A methionine with histidines nearby marks the strands where a nanobody is modelled against this target, a thymidine kinase from a viral metagenome. Every structure and outcome here is computed, with a structure predictor's judgement of the interface standing in for experiment.

Target sequence: MLSLTLGCMFSGKTTALIQNKVEGVHMILDYDTSDATSYSISLLHSHDGDMVHCIKTKALMSIDISTADIISINEAQFFPDLVSFVQDALKQRKRVYVYGLDGDFQQKPFGDILSLIPFADSYTKLYARCVCGARAPFSKRTSTNTLQYAPHDTYRPSCRDCLTHV

Starting nanobody: QVQLQESGGGLVQSGGSLRLSCAASRNISRLIAMGWYRQAPGNQRELVASIGKRGRILYVDSVKGRFTISRDIAENTVYLQMNSLNPEDTAVYYCKGVESREYYLEPYWGKGTQVTVSS

Computed backbone of the complex, before any changes:
Amino acid sequence: MLSLTLGCMFSGKTTALIQNKVEGVHMILDYDTSDATSYSISLLHSHDGDMVHCIKTKALMSIDISTADIISINEAQFFPDLVSFVQDALKQRKRVYVYGLDGDFQQKPFGDILSLIPFADSYTKLYARCVCGARAPFSKRTSTNTLQYAPHDTYRPSCRDCLTHV
Amino acid sequence: QVQLQESGGGLVQSGGSLRLSCAASRNISRLIAMGWYRQAPGNQRELVASIGKRGRILYVDSVKGRFTISRDIAENTVYLQMNSLNPEDTAVYYCKGVESREYYLEPYWGKGTQVTVSS
């Protein structure tokens, strides 16, 4: 089973991950944006103060999943080994939940997460709320930085109209 | 901005106890979580315990039953009671706070306090 939850920043993806009630051994994998060189046991926090144990890692294939029944992957757009890992986990009959950005701040595909859609059992796109009050499906970068990978940059959710207007 | 200051570290014999304190410069009820991490020489910093703003507590397995995290909102302080210490608990212990900002989560770290457990 493969389920995808996509959406812009602040669309509620992390809350949806934490609130996903599952039975079995649930392993939660989160992309490590720090300078760490190996995986670690840590916490994934939601904005409303929920938290769960997670593994922070830069490489999914380095994680032994043999004891897990369910695998959730947060910030999946950042993992270069995403597709290989998901295919391997599905061959082992794991239930896989993938969470991440479908598009970058320029509305271009972000990493390999969209390539999972053709063999997902389901997928959903979440949206946030724009400052103007409309549905916000986009991540607007508020700085002038042009790099796609900028996890520590500044962002806000944006509707289409506010994306093109200052 | 939240400033965090640890205290209560030191040298203790195996089987002994220590109580760490983390004083925050702002009301800790505004933080969505506070917790303790530790780093032994040559290792990465690892989670020890965390307490959320709604009172949920999480421990790593290696300290369950020996360590107790608590908070005193009136004193803006989080504590780690460490019992039945062994030499493998020797590390620098760091306090962490997490604040939910409008569009991001902001982490704050203390400077750390050394805990040394002699055999």

Numbering runs sequentially along each chain, and residues belong to the binder unless called the target's. At the start, CDR2 lies against target M51, V52 and H53, while CDR3 meets target H45, H47, F10, R156 and P157. CDR1 touches target G49, and the framework reaches target S38, S42 and L43. Each mutant is built on the baseline, the best design so far, and compared with it.

G52N comes out ahead in the prediction. The CDR2 glycine only grazes target M51, whereas asparagine rests against it and hydrogen-bonds to the backbone of target G49. A short amide probably suits a spot where both a hydrophobic side chain and a polar main chain are within reach. N52 joins the baseline.

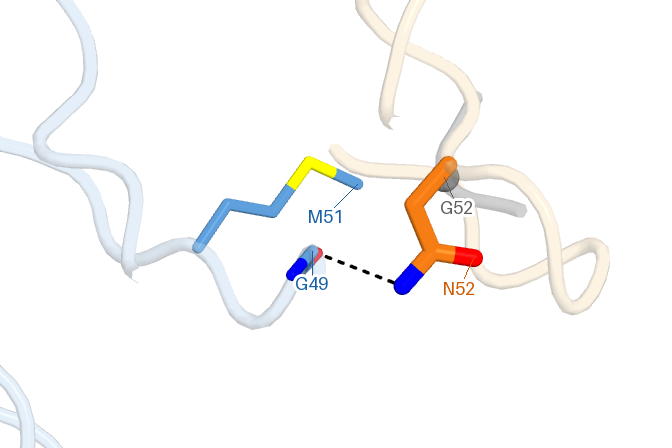
G52N beside target G49 and M51, with the old side chain gray, the new one orange and target residues blue. The close-ups each come from a single predicted structure, whose polar contacts are dashed; the text goes by what most predictions agree on, which may be fewer bonds.

R54V+I57L is a far poorer predicted binder. In CDR2, R54 hydrogen-bonds to the backbone of target D48 and forms a salt bridge with target D50, while I57 hardly reaches target M51. The model cannot place the mutant reliably. Losing arginine beside an acidic patch is the likelier cause, though the two replacements are not separated.

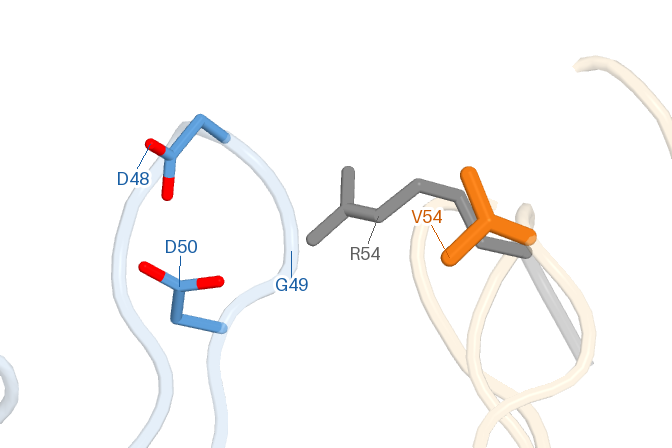
R54V with target D48, G49 and D50.

R56K+Y59F is predicted to be helpful. Lysine keeps arginine's hydrogen bond to the backbone of target M51, and phenylalanine keeps tyrosine's main-chain bond to target H53, which needs no ring hydroxyl. These unchanged CDR2 contacts do not explain the gain. Both replacements are carried forward.

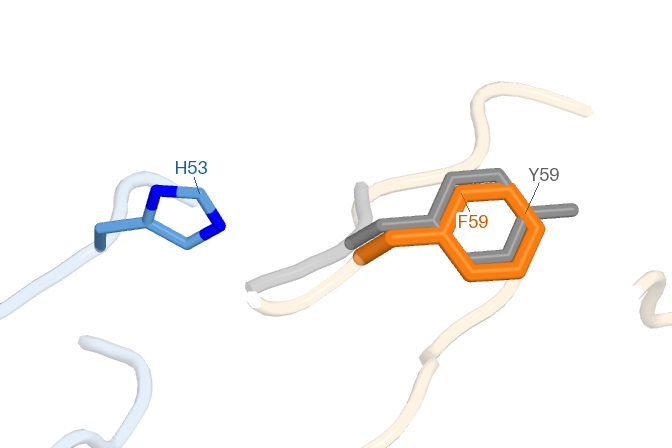
Y59F next to target H53.

I32L is much less likely to bind, by the model. The CDR1 isoleucine sits against target G49, and leucine keeps that contact while adding target H47. Since the two are isomers, the position may be sensitive to where the side chain branches. The baseline keeps I32.

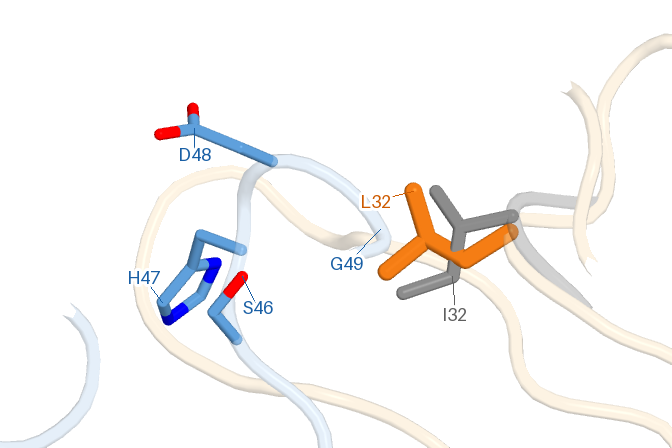
I32L beside target S46 through G49.

R101P falls far behind in the prediction. The CDR3 arginine only brushes target H47, whereas proline presses on target S46 and H47. Elsewhere, E102 gains target F10 and E106 bonds to target H152, but S100 loses its hydrogen bond to target H47, Y103 leaves target R156, and Y37 leaves target S42. Such scattered changes suggest that proline's constrained backbone reshapes the loop and shifts the binder.

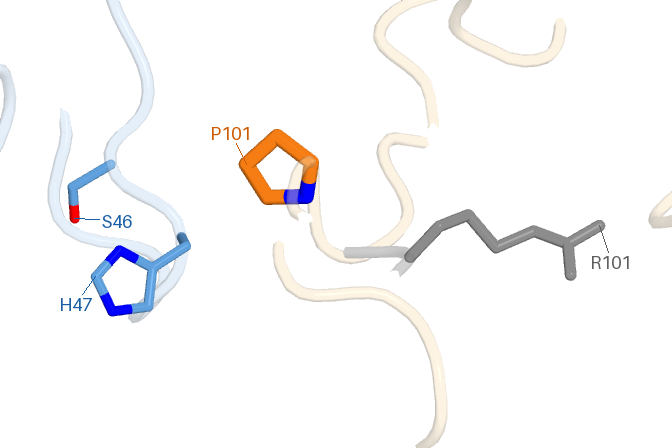
R101P near target S46 and H47, with the old binder laid onto the new pose.

L58Y+Y103R is predicted to be very harmful. L58 in CDR2 spans target L43, M51, V52 and H53, but tyrosine retains only the methionine, adding a bond to its backbone. In CDR3, arginine keeps target F10 while trading target R156 and P157 for Y155. Both replacements give up nonpolar contacts, so either could be responsible.

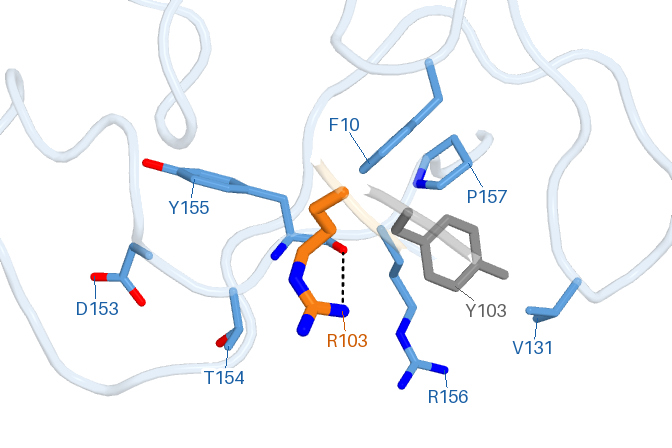
Y103R among target F10, Y155, R156, P157 and their neighbors.

L105F makes a much poorer predicted binder. The CDR3 leucine lies against target H45 and H47. Phenylalanine touches both plus target S46, and Y103 gains target Y155. The added contacts do not account for the decline, but a rigid ring may fit these histidines less well than leucine does.

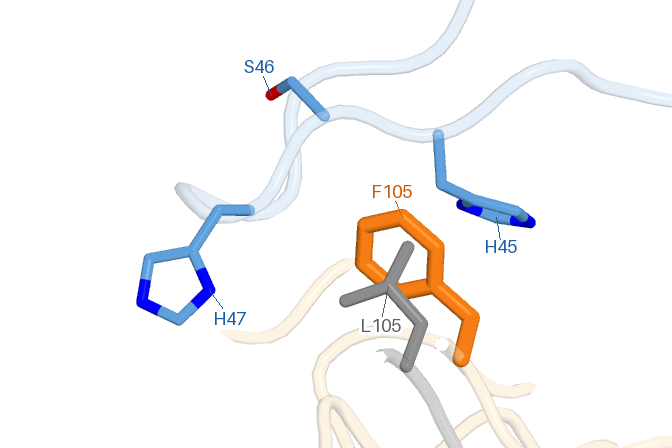
L105F with target H45, S46 and H47.

R101P+Y104Q comes out well behind in the prediction. Proline now meets target F10 and H47, while glutamine loses the faint contact that Y104 has with both. Although L105 gains target M9 and E106 gains target H152, Y103 loses target F10, R156 and P157 altogether. CDR3 again seems rearranged, and since proline alone is costly, the effect of glutamine remains unknown.

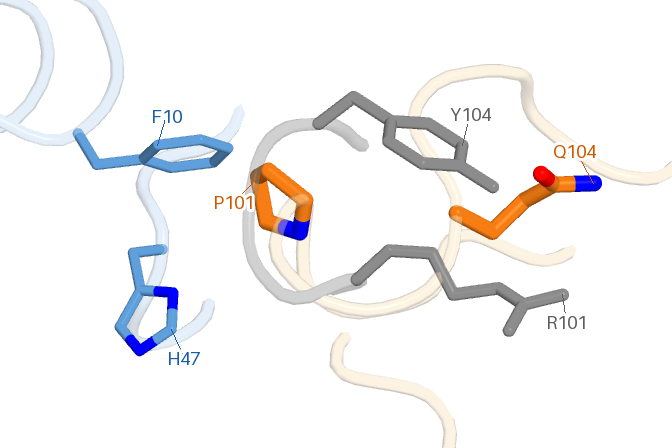
R101P and Y104Q near target F10 and H47, with the old binder laid onto the new pose.

S50Q+K56Y is far less likely to bind, by the model. In the baseline both CDR2 residues engage target M51, S50 by packing and K56 by a hydrogen bond to its backbone. The mutant has no dependable pose. Glutamine may crowd the methionine, or tyrosine may be unable to reproduce lysine's bond.

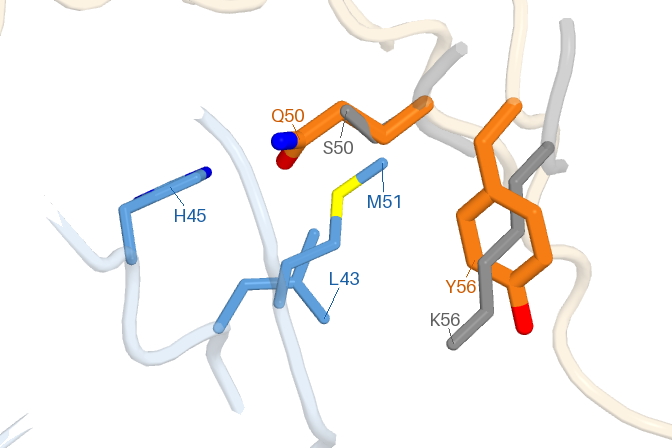
S50Q and K56Y with target L43, H45 and M51.

The prediction puts N52Q far behind. Asparagine bonds to the backbone of target G49 while lying against target M51, and with glutamine no convincing complex emerges. The amide is the same and only one methylene is added, which suggests that reach matters here.

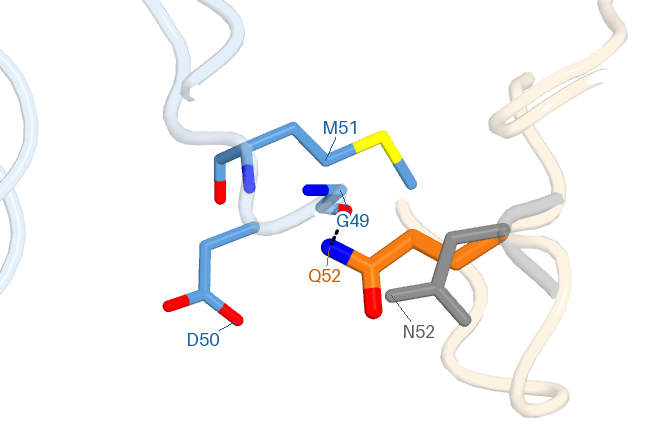
N52Q beside target G49, D50 and M51.

For S50K+N52D, the predicted harm is large. Both original residues touch target M51, and the mutant's placement is uncertain. Lysine brings length and charge beside the methionine. Aspartate lacks the amide donor that probably serves the target G49 backbone, and it adds negative charge near target D48 and D50. Either change could suffice.

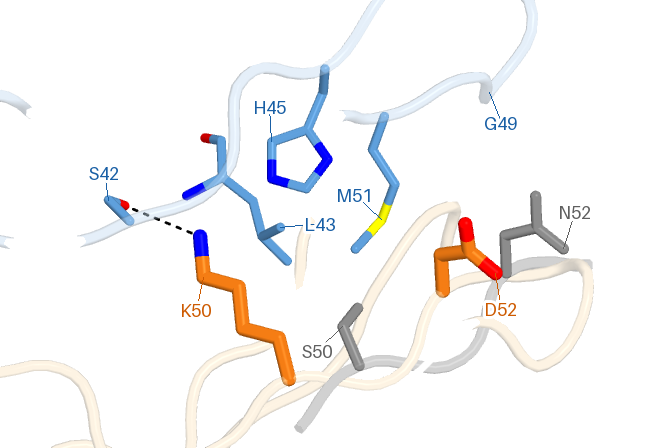
S50K and N52D with target S42, L43, H45, G49 and M51.

L58W+Y104V is a much poorer predicted binder. It replaces the leucine covering target L43 and M51 through H53, along with a tyrosine that skims target F10 and H47, and yields no trustworthy pose. As with tyrosine at 58, an aromatic ring may be too large, but neither ring is tested alone.

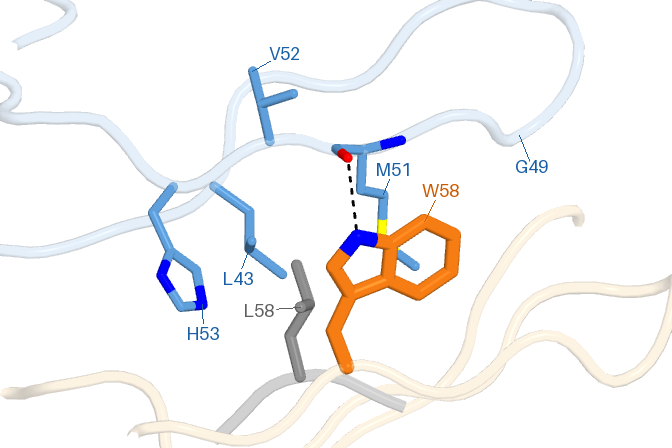
L58W among target L43, G49, M51, V52 and H53.

K53S+F59T trails far behind in the prediction. K53 in CDR2 scarcely touches target D48, and F59 bonds to target H53 through its main chain, as threonine could in principle. The contacts therefore say little about why the model finds no settled pose. Lysine's charge or the ring's support of the binder's own structure may matter.

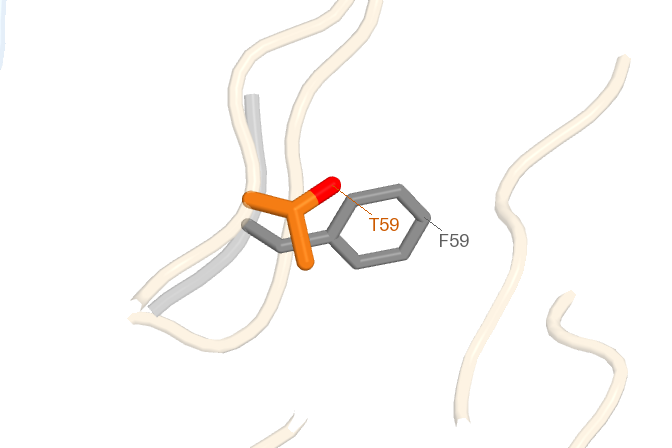
F59T, with no target residue close enough to be drawn.

By the model, F59L+Y103V is much less likely to bind. Leucine loses the main-chain bond to target H53, hinting that a side chain can help position its own backbone. Valine keeps target F10 but exchanges target R156 and P157 for Y155. E102 gains a salt bridge with target R156, which evidently does not compensate.

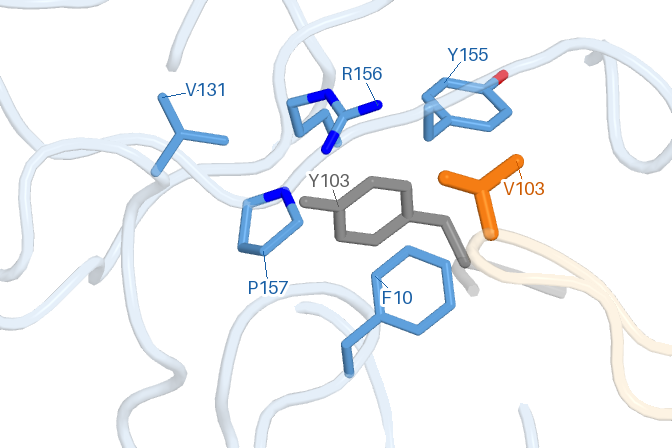
Y103V with target F10, V131, Y155, R156 and P157.

I32L+R54L is predicted to be severely harmful. I32 normally touches target G49 and R54 engages target D48 and D50, but the mutant cannot be placed with confidence. Leucine at 54 can make neither polar interaction. I32L is already damaging alone, however, so the cost of losing the arginine remains unresolved.

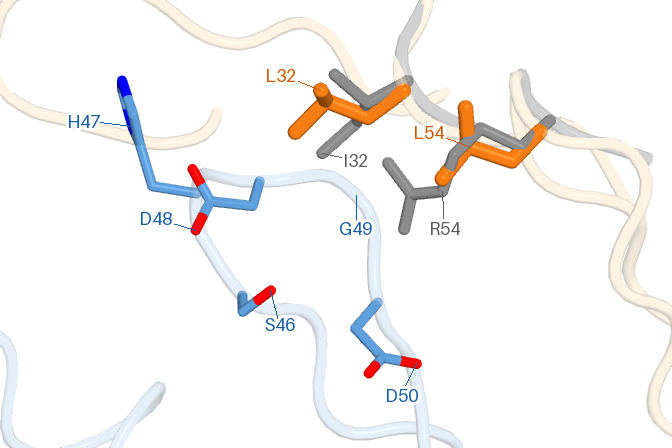
I32L and R54L along target S46 through D50.

R101Y+Y103L is a better predicted binder. Y101 makes no lasting target contact, where arginine makes only a marginal one with target H47. L103 gives up target R156 but holds target F10 and P157, and its backbone gains a hydrogen bond to target H47. Nearby, Y104 settles against target F10 and bonds to the backbone of target Y155, while L105 adds target S46. Leucine may let the loop seat more closely, though the credit belongs to the pair. Both enter the baseline.

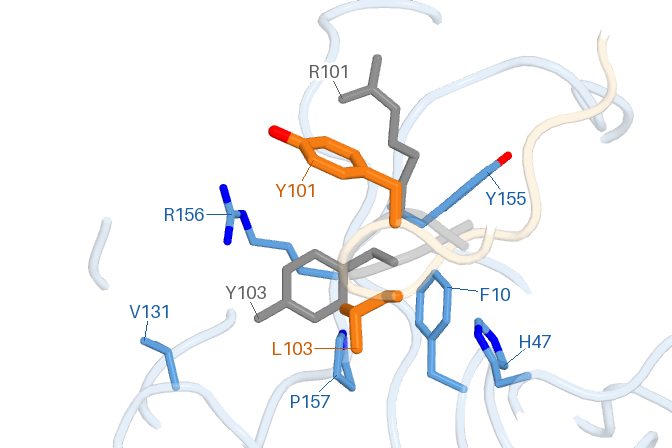
Y103L and R101Y with target F10, H47, Y155, P157 and their neighbors.

S50L+S100D comes out far behind in the prediction. S50 touches target M51, and S100 in CDR3 both contacts and hydrogen-bonds to target H47. No reliable pose remains. Leucine may overfill the space by the methionine, or aspartate may be unwelcome near target D48.

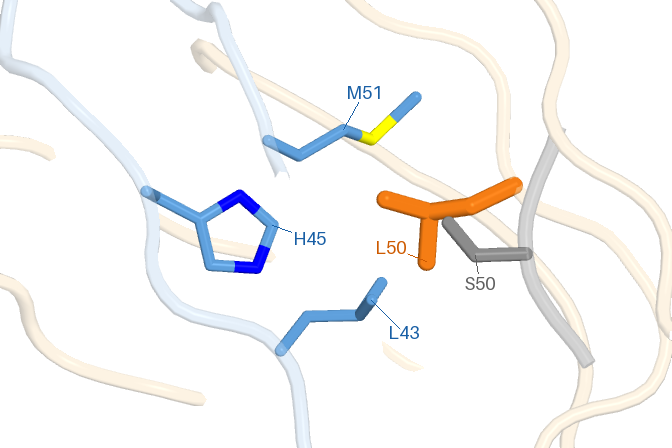
S50L beside target L43, H45 and M51.

S50G+I51K is predicted to be harmless, roughly level with the baseline. Glycine only grazes target L43 and M51, and lysine at 51 stays as marginal to the methionine as isoleucine. S100 loses its hydrogen bond to target H47, so that bond appears dispensable here. With no clear gain, neither replacement is kept.

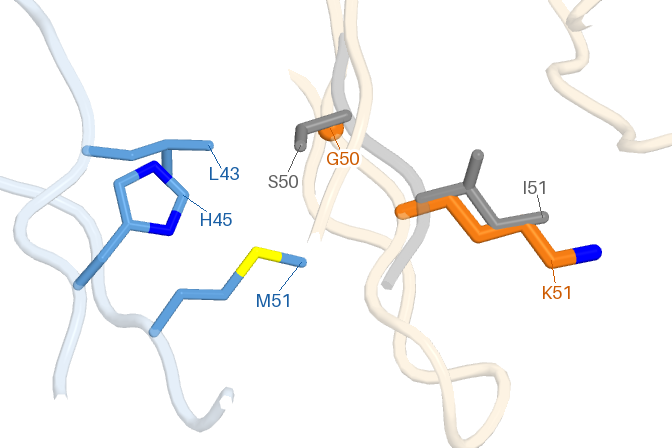
S50G and I51K with target L43, H45 and M51.

The best design overall is G52N+R56K+Y59F+R101Y+Y103L, a far better predicted binder than the starting nanobody, with a confidently modelled interface.

Final sequence: QVQLQESGGGLVQSGGSLRLSCAASRNISRLIAMGWYRQAPGNQRELVASINKRGKILFVDSVKGRFTISRDIAENTVYLQMNSLNPEDTAVYYCKGVESYELYLEPYWGKGTQVTVSS

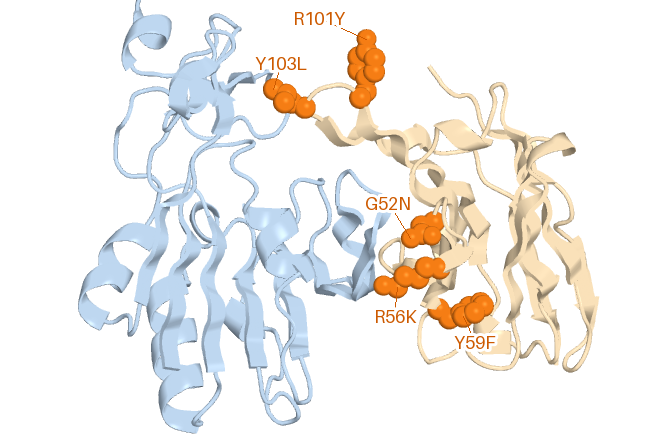
The final complex, with the target pale blue, the binder pale orange and side chains that differ from the start as orange spheres.

Around target M51, the predictions favor a close-fitting CDR2: a small residue at 50, asparagine at 52 for the target G49 backbone, and leucine at 58 across the strands. They also favor arginine at 54 facing the acidic patch, and lysine at 56 together with phenylalanine at 59. Of these preferences, only asparagine is established by single replacements. Isoleucine is preferred at 32, while the unvaried framework residues Y37, Q44, E46 and L47 cover the stretch from target A36 to L43.

In CDR3, the predictions favor leucine at 103, tested with tyrosine at 101, against target F10 and P157. Y104 shares target F10, and V98, S100 and L105 cover target H45 and H47. They disfavor leucine at 32, glutamine at 52, proline at 101 and phenylalanine at 105, and, less certainly, larger residues at 50, aromatic rings at 58 and aliphatic ones at 54. In the model, this site rewards side chains of the appropriate length and shape more reliably than it rewards extra contacts.